# Design review: a nanobody against a Paenibacillus HAD family hydrolase

The nanobody covered a patch of this HAD family hydrolase where two helices met neighbouring loops and a strand. The patch offered nonpolar side chains, an exposed glutamine and a cluster of arginines.

Target sequence: MTVLEIKGHSIPCRGLLFDKDGTLLHFMALWGGWADYILRDMEQRLAVMGAGFTVPVEKVLGTIHNPQGRVRSYDLKGPLAMATAEETNGLLAWQLYAAGVPWNEAILQVQQITNQAMFEIRSQKPAFPMPGLQNLLDACRDGGIPVAVVTSDTTDSANEHLDWMGLSSYFHAVIGRDGVKNGKPHPEMVLHACAKMGIRPEEAVVIGDSNGDMQMAKQAGCRLAVGLYQEEGPAEHLIDADLVISDYNEITIKA

Starting nanobody: QVQLQESGGGLVQAGGSLRLSCAASEHTSTIAITGWFRQAPGKEREFVAAIIWSVGSTYYADSVKGRFTISRDNAKRTQYLQMSSLKPEDTAVYYCAALEYGLFSSDENDYDYWGQGTQVTVSS

Modelled complex:
Amino acid sequence: MTVLEIKGHSIPCRGLLFDKDGTLLHFMALWGGWADYILRDMEQRLAVMGAGFTVPVEKVLGTIHNPQGRVRSYDLKGPLAMATAEETNGLLAWQLYAAGVPWNEAILQVQQITNQAMFEIRSQKPAFPMPGLQNLLDACRDGGIPVAVVTSDTTDSANEHLDWMGLSSYFHAVIGRDGVKNGKPHPEMVLHACAKMGIRPEEAVVIGDSNGDMQMAKQAGCRLAVGLYQEEGPAEHLIDADLVISDYNEITIKA
Amino acid sequence: QVQLQESGGGLVQAGGSLRLSCAASEHTSTIAITGWFRQAPGKEREFVAAIIWSVGSTYYADSVKGRFTISRDNAKRTQYLQMSSLKPEDTAVYYCAALEYGLFSSDENDYDYWGQGTQVTVSS
């Protein structure tokens, strides 16, 4: 029987489920440039129309900027962290609509902008694994513990980012938003991943960086909901986490 | 805090070659892009070259394309600027710069960390 040693607890575990953005990979390394590109492109388009954002730029997607105006962090409770692609497109389209662009055209322009931002990201492949991740994945493989991805991103995008990190071969299953009817915090993604891993949800540990991951784990009846938070101070946004770690080196696998 | 250290500057005759190096501190973890800018006397600082650390893709100013080559050594956290076919117009202080998070940019205001600069002088 395999056991996770985490925060002084010994947890029987037959599988691990990981969120992707901010959990497997550094969120800002992947999405910071995406957000910055979009906000700058939008500002330029609005300026050509004699307009600007209807709110401070920081409030458009929930971003935090350095003095030079570049995105360097984000609101963990904001749209960049938590919104779906459709919700994000709606927020951005509303800014164009408020400046006089008809709604259907505003949506099309936003789709073009976000697609171009993604094209730019693909040229750089900026997926950087969180500290200690590969050591944990090696230990899981050596201990016979299947691992899976459960993400609000699409399955294809998740597979692409895993490929960029060279981590695809570790994962038994990749469940994106497009693979289920109900996204987080609904338990469906956990149930689907566990079925593919041949385990029950009560035998699985979920690791994520948002409270939606913690709620999903609880609703599925998972063994443990583990939050990942690297900053100093309390993880006030991870209300439903059983435990919070800052680094995957805090997890040890014992056979 | 990221610290950048340039080396390799100096005096060289026109048509010659020179190799600049830029080493990042051990504390860097998420530097996405490193590059070079230069400032000639009485002129504004201008973009020279950049490299994307994750994939090795490179960007060059038109004025140096075909003559300068930027490269990286991931193990040493060091990037290099190989300058060939040098002209008197290449005389400048060359600055290493790094961009944490983000997409390629030739705008100096987008870069987060800067070296102290190294002088390159190309004599006729």
């Amino acid at each position: 029987m395999t056991v996770l040693e985490i925060k002084g607890h010994s947890i029987p575990c037959r599988g691990l489920l990981f969120d992707k953005d901010g959990t497997l990979l550094h969120f800002m390394a992947l999405w910071g440039g995406w957000a910055d590109y979009i906000l700058r492109d939008m500002e330029q388009r609005l300026a050509v129309m004699g307009a600007g954002f209807t709110v401070p730029v920081e409030k458009v997607l929930g971003t935090i900027h350095n003095p030079q105006g570049r995105v360097r962090s984000y609101d963990l409770k904001g749209p960049l962290a938590m919104a779906t692609a459709e919700e994000t497109n709606g927020l951005l389209a509303w800014q164009l609509y408020a400046a006089g662009v008809p709604w259907n055209e505003a949506i099309l322009q936003v789709q073009q902008i976000t697609n171009q931002a993604m094209f730019e990201i693909r040229s750089q492949k900026p997926a950087f694994p969180m500290p200690g991740l590969q050591n944990l994945l090696d230990a899981c493989r050596d201990g016979g513990i299947p691992v899976a991805v459960v993400t609000s991103d699409t399955t294809d995008s998740a597979n692409e980012h895993l490929d960029w990190m060279g981590l695809s071969s570790y994962f038994h299953a990749v469940i994106g938003r497009d693979g289920v009817k109900n996204g987080k915090p609904h338990p469906e993604m956990v149930l689907h991943a566990c079925a593919k891993m041949g385990i029950r949800p009560e035998e699985a540990v979920v690791i994520g960086d948002s409270n939606g991951d913690m709620q999903m784990a609880k609703q599925a009846g998972c063994r443990l909901a583990v939050g990942l938070y690297q900053e100093e101070g309390p993880a006030e946004h991870l209300i439903d986490a059983d435990l919070v770690i800052s680094d995957y080196n805090e997890i040890t696998i014992k056979a | 805090q990221v610290q950048l250290q340039e080396s390799g500057g100096g005096l060289v005759q026109a048509g010659g070659s020179l190799r600049l190096s830029c080493a990042a501190s051990e504390h860097t973890s998420t530097i996405a892009i490193t590059g070079w800018f230069r400032q000639a006397p009485g002129k504004e600082r201008e973009f020279v070259a950049a490299i994307i650390w994750s994939v090795g893709s490179t960007y060059y100013a038109d004025s140096v394309k075909g003559r300068f080559t930027i490269s990286r050594d991931n193990a040493k956290r060091t990037q290099y600027l190989q300058m060939s076919s040098l002209k008197p117009e290449d005389t400048a202080v060359y600055y290493c710069a790094a961009l944490e998070y983000g997409l390629f940019s030739s705008d100096e205001n987008d870069y987060d960390y800067w070296g102290q600069g190294t002088q390159v002088t190309v004599s006729s």

Numbering is sequential along each chain, not by an antibody scheme. All structures and binding changes here were computed, not measured.

At the start, the binder's CDR2 lay against target Gln124, Lys125 and Phe128. Its CDR3 ran across the helices and carried Asp110 and Asp112 to the target's arginines. Each step tested substitutions on the current lead, the best design up to that point.

## Step 1: Y101D

The Y101D variant was built from the starting design and was predicted to be much the weaker binder. Binder Tyr101, in CDR3, had packed against target Met28 and Ala29. With aspartate, the complex could not be modelled reliably. A short, charged side chain was probably a poor replacement for a ring on this nonpolar surface.

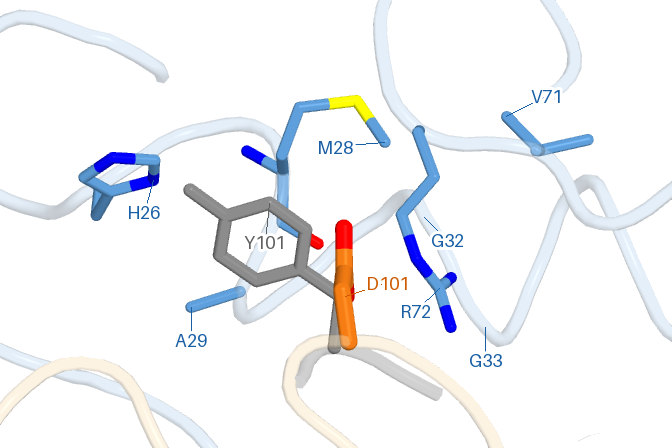
Y101D overlaid on the earlier pose near target Met28, Ala29 and Arg72, with the old side chain gray, the new one orange and target residues blue. The close-ups each come from a single predicted structure, whose polar contacts are dashed; the text follows the consensus of the predictions, so the two can differ.

## Step 2: G102R

Relative to the current lead, G102R seemed in the model to strongly disfavor complex formation. The backbone of CDR3 Gly102 had hydrogen-bonded to target Gln124, whereas the variant found no dependable placement. Arginine may have been too bulky here, and its charge unwelcome near the target's own arginines.

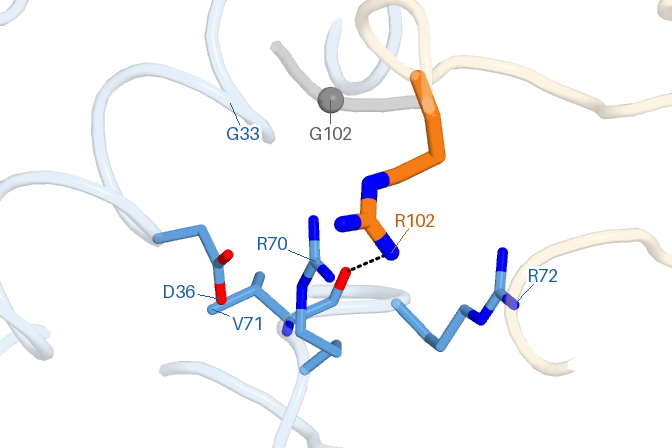
G102R with target Gly33, Asp36, Arg70 and Arg72.

## Step 3: A32P

A32P produced roughly equivalent predicted binding and was not kept. Neither alanine nor proline at this CDR1 position made lasting contact with the target. Elsewhere, binder Glu100 lost its backbone hydrogen bond to target Arg72, and binder Leu103 left target Gly33, apparently at little cost.

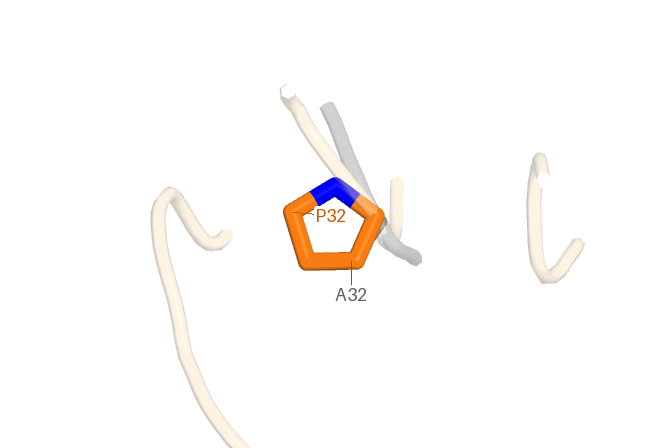
A32P, with no target residue close enough to be drawn.

## Step 4: V55S/Y59L/D110E

With V55S/Y59L/D110E, predicted binding went down sharply. In CDR2, Val55 had rested on target Gln124 and Lys125, while Tyr59 only grazed Ser123. In CDR3, Asp110 had formed salt bridges with target Arg40 and Arg70. No credible pose emerged. Serine offered less packing surface and glutamate moved the charge outward, but their effects could not be separated from that of Y59L.

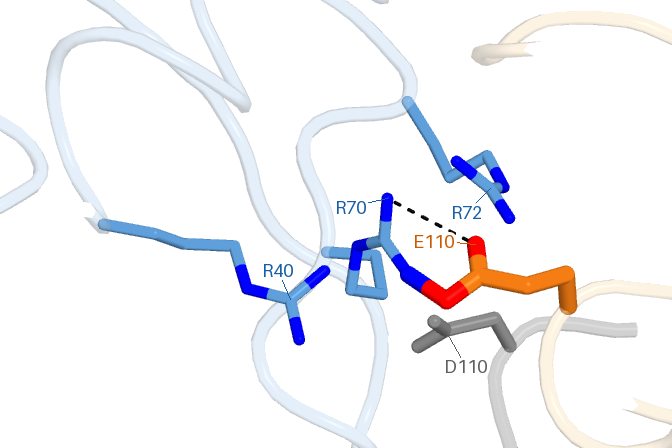
D110E with target Arg40, Arg70 and Arg72.

## Step 5: A32N

The predicted effect of A32N on binding was strongly positive, and the variant became the current lead. Where alanine had made no lasting contact, binder Asn32 packed against target Phe128. Its longer side chain probably let CDR1 reach the aromatic ring, while remaining polar enough to suit the nearby loop backbone.

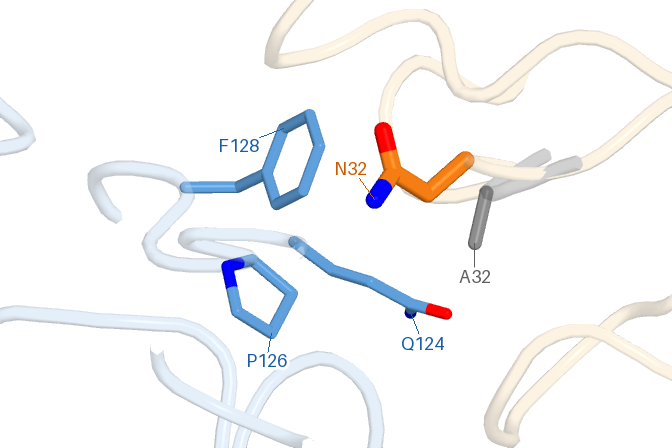
A32N with target Gln124, Pro126 and Phe128.

## Step 6: G102S/L103I/D112S

Built from the new lead, G102S/L103I/D112S was predicted to be a far weaker binder. Besides altering Gly102, it replaced Leu103, which had nestled among target Gly33, Tyr37, Glu120, Ile121 and Gln124. It also removed Asp112, the partner of target Asn66 and Arg72. The resulting pose was unreliable. Crowding, altered branching or the lost charge could each have disturbed CDR3.

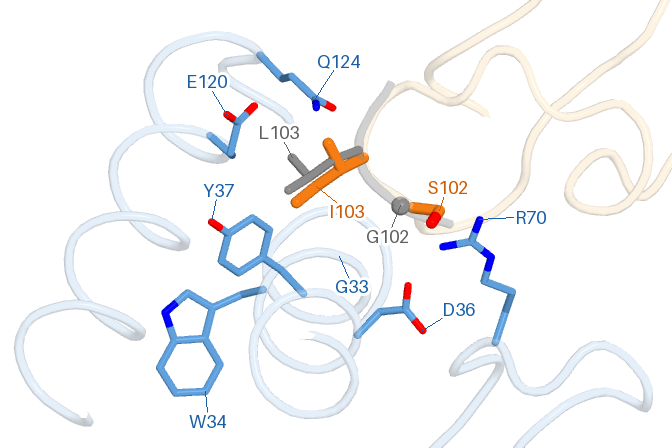
L103I and G102S with target Gly33, Tyr37, Glu120 and Gln124.

## Step 7: N32G/N109D

N32G/N109D appeared in the model to strongly disfavor the complex. Binder Gly32 only brushed target Phe128. In CDR3, Asn109 had lightly touched target Gln68 and Arg70, and aspartate kept only the touch on Gln68. Binder Val55 and Gly102 also lost contact with Gln124, and Asp112 with Asn66. The result fitted a useful role for Asn32, although N109D may have contributed.

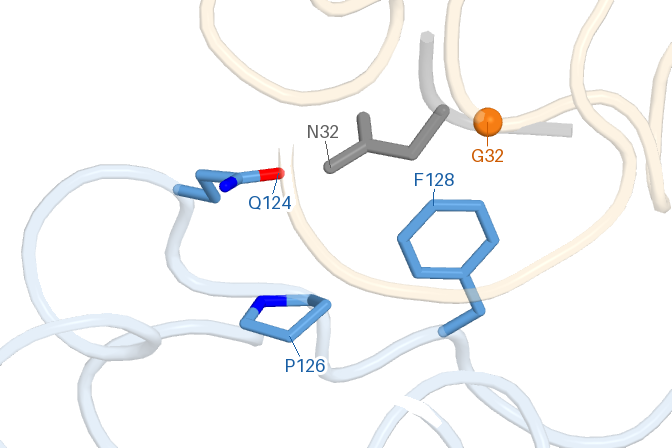
N32G with target Gln124, Pro126 and Phe128.

## Step 8: S54L/Y101H/D110N

S54L/Y101H/D110N produced much looser predicted binding, with no trustworthy pose. Leucine could not replace the hydrogen bond from CDR2 Ser54 to the backbone of target Gln124. Histidine offered a smaller, more polar ring where Tyr101 had met target Met28, Ala29 and Arg72. Asparagine removed the charge that paired Asp110 with target Arg40. Any of these might have mattered.

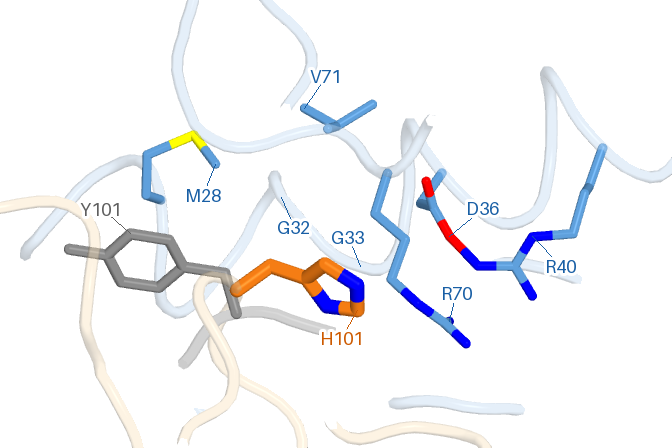
Y101H with target Met28, Gly32, Gly33 and Arg70.

## Step 9: V55K/L103I/D110R

When V55K/L103I/D110R was made, computed binding fell steeply, and the binder's placement became uncertain. Lysine replaced a valine that had packed on target Lys125, and arginine replaced the acid paired with target Arg40, so both risked repulsion. Isoleucine again reshaped the side chain lying between the helices, but its own cost remained unknown.

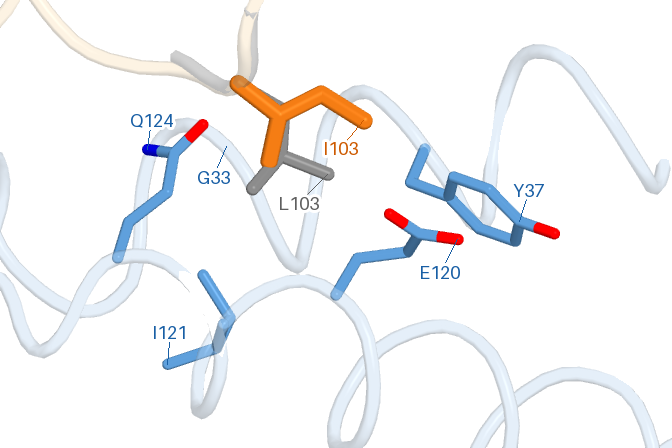
L103I overlaid on the earlier pose with target Gly33, Tyr37, Glu120, Ile121 and Gln124.

## Step 10: T30W/Y101F

The predicted effect of T30W/Y101F was positive, and the pair entered the current lead. In CDR1, Trp30 kept threonine's contact with target His26 and also reached Phe128. Binder Phe101 retained the packing on Met28, Ala29 and Arg72 and added a backbone hydrogen bond to Arg72, while Leu103 slipped off Gly33. The tyrosine hydroxyl therefore seemed dispensable, though the gain could not be assigned to either substitution alone.

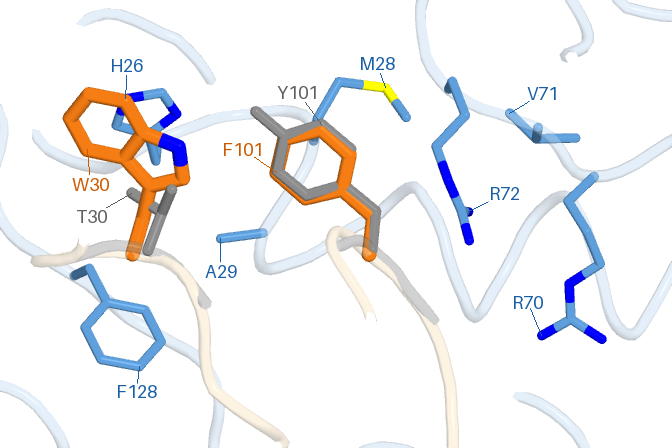
Y101F and T30W with target His26, Met28, Ala29, Arg72 and Phe128.

## Step 11: S54E

The S54E variant, built from that lead, was expected to bind far more weakly. Binder Glu54 packed against target Phe128 but lacked serine's hydrogen bond to the Gln124 backbone. Binder Asn32 gained a bond to that backbone, which did not compensate. A charged carboxylate cannot donate a hydrogen bond, so it probably suited the loop's carbonyls poorly.

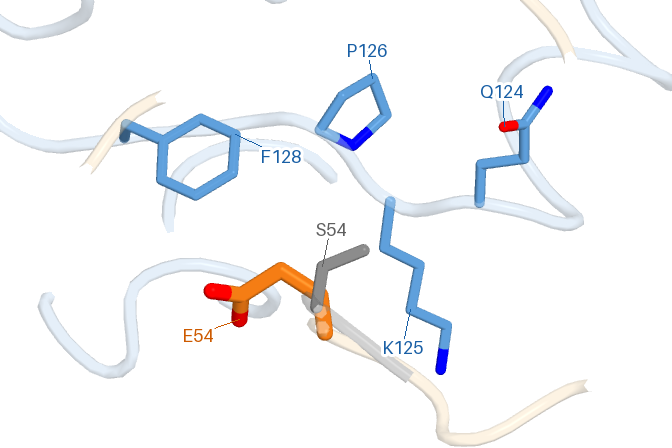
S54E with target Gln124, Lys125, Pro126 and Phe128.

## Step 12: V55S/L99W/D110Y

Relative to the current lead, V55S/L99W/D110Y was predicted to disfavor complex formation heavily. Binder Ser55 only skimmed target Ser123 and Gln124, and CDR3 Trp99 lost leucine's faint contact with Arg72. Tyr110 hydrogen-bonded to target Asp36 and Arg40 and packed on Asp36 and Arg70, but the salt bridges were gone.

Binder Phe101 and Gly102 also lost backbone hydrogen bonds, while Ser54, Leu103 and Asn109 gained contacts. Those gains apparently could not make up for the lost charge pairing and valine packing.

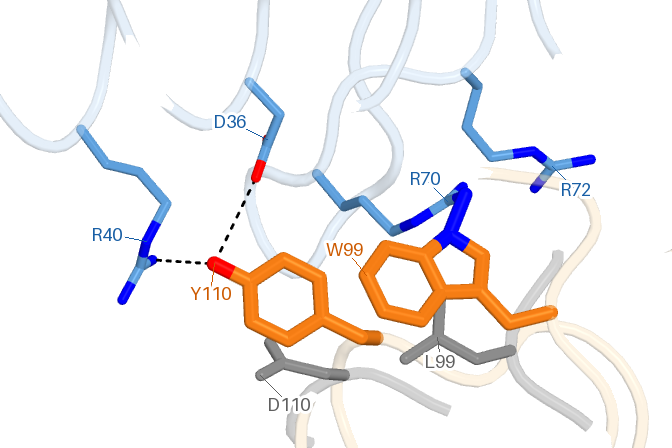
D110Y and L99W with target Asp36, Arg40, Arg70 and Arg72.

## Step 13: W30M/V55T/L103Q

W30M/V55T/L103Q gave far looser modelled binding and no convincing pose. Methionine removed the ring that had spanned target His26 and Phe128, and threonine added a hydroxyl where Val55 had packed. Glutamine placed an amide where Leu103 had met target Tyr37, Glu120 and Ile121. Polarity in that largely nonpolar recess was a plausible cause, but it was not tested alone.

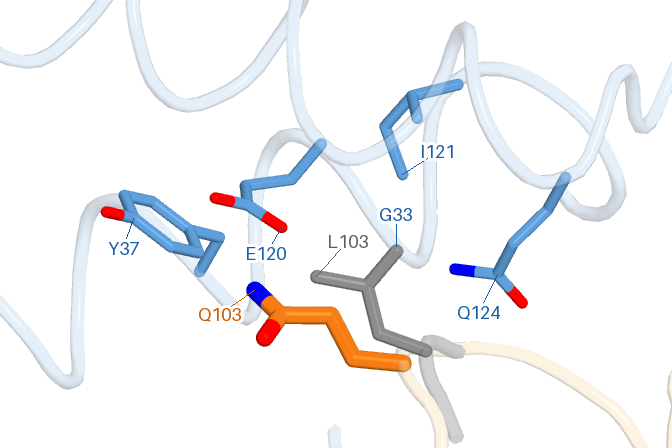
L103Q with target Tyr37, Glu120, Ile121 and Gln124.

## Step 14: W30T/W53K/S54N

With W30T/W53K/S54N, predicted binding went up, and this variant became the current lead. Binder Thr30 again packed only on target His26. In CDR2, Lys53 grazed Phe128, whereas tryptophan had made no lasting contact. Asn54 hydrogen-bonded to the backbone of Lys125 instead of Gln124 and packed on Lys125 and Phe128.

Binder Asn32 gained a hydrogen bond to the Gln124 backbone and packing on Pro126, and the Glu100 backbone bonded to Arg70. The backbone bonds from Phe101 to Arg72 and from Gly102 to Gln124 disappeared, as did the salt bridge from Asp110 to Arg70. A closer fit to the target loop may have outweighed these losses, though no substitution was isolated.

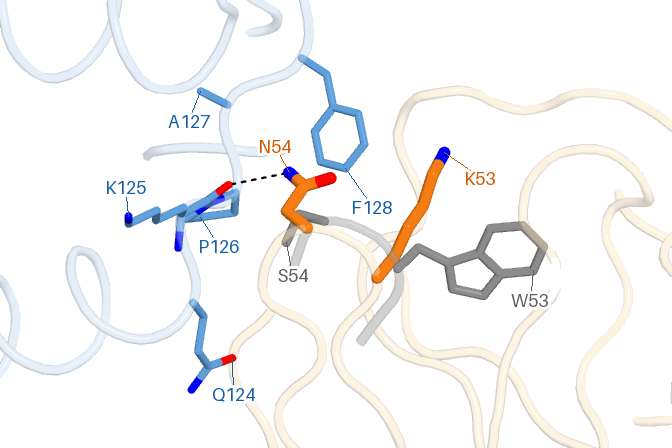
S54N and W53K with target Gln124, Lys125, Pro126 and Phe128.

## Step 15: F104P/Y113F

The computed effect of F104P/Y113F was strongly negative. In CDR3, Pro104 packed on target Gln124 but lost phenylalanine's backbone hydrogen bond to it, and Phe113 lost tyrosine's light contact with Arg72. Binder Glu100 gave up its backbone bonds to Arg70 and Arg72, and Phe101 its bond to Gly33. Phe101 regained its bond to Arg72, and Asp110 its salt bridge to Arg70. Proline is rigid and has no backbone NH, making it the likelier cause, although Y113F was not excluded.

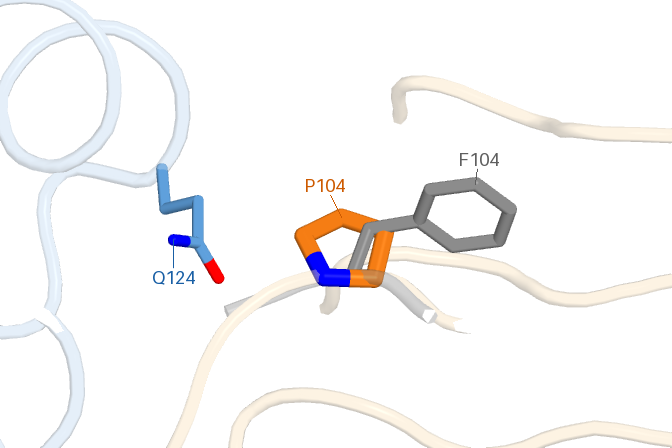
F104P with target Gln124.

## The final design

The best design came from step 14 and carried A32N/W53K/S54N/Y101F. It was predicted to bind far better than the starting nanobody, with a confidently modelled interface.

Final nanobody: QVQLQESGGGLVQAGGSLRLSCAASEHTSTINITGWFRQAPGKEREFVAAIIKNVGSTYYADSVKGRFTISRDNAKRTQYLQMSSLKPEDTAVYYCAALEFGLFSSDENDYDYWGQGTQVTVSS

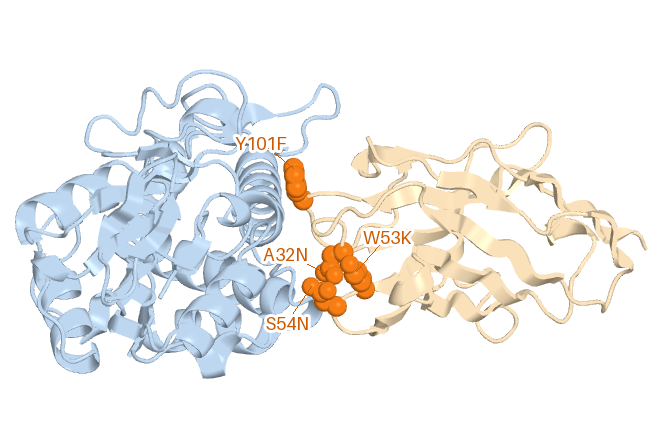
The final complex, with the target pale blue, the binder pale orange and side chains that differ from the start as orange spheres.

## What this target wants from a binder

Along target residues Gln124 to Phe128, the predictions favored small, neutral hydrogen-bonding side chains on the binder. Asn32 had the clearest support, while Asn54 helped only as part of a combination. Binder Ile52 and Val55 supplied nonpolar packing beside them, and tryptophan at position 30 was not required.

Across the helices, the predictions favored a nonpolar ring at binder position 101, glycine at 102, leucine at 103 and a backbone at 104 able to hydrogen-bond to target Gln124. Facing target Arg40, Arg70 and Arg72, the final model used the binder's acidic Glu100, Asp110 and Asp112. The evidence for keeping Val55, Leu103, Phe104, Asp110 and Asp112 came only from combined substitutions, and position 100 was never varied.

The clearest things to avoid were an acid at binder position 54 or 101 and arginine at 102, each of which alone greatly weakened predicted binding.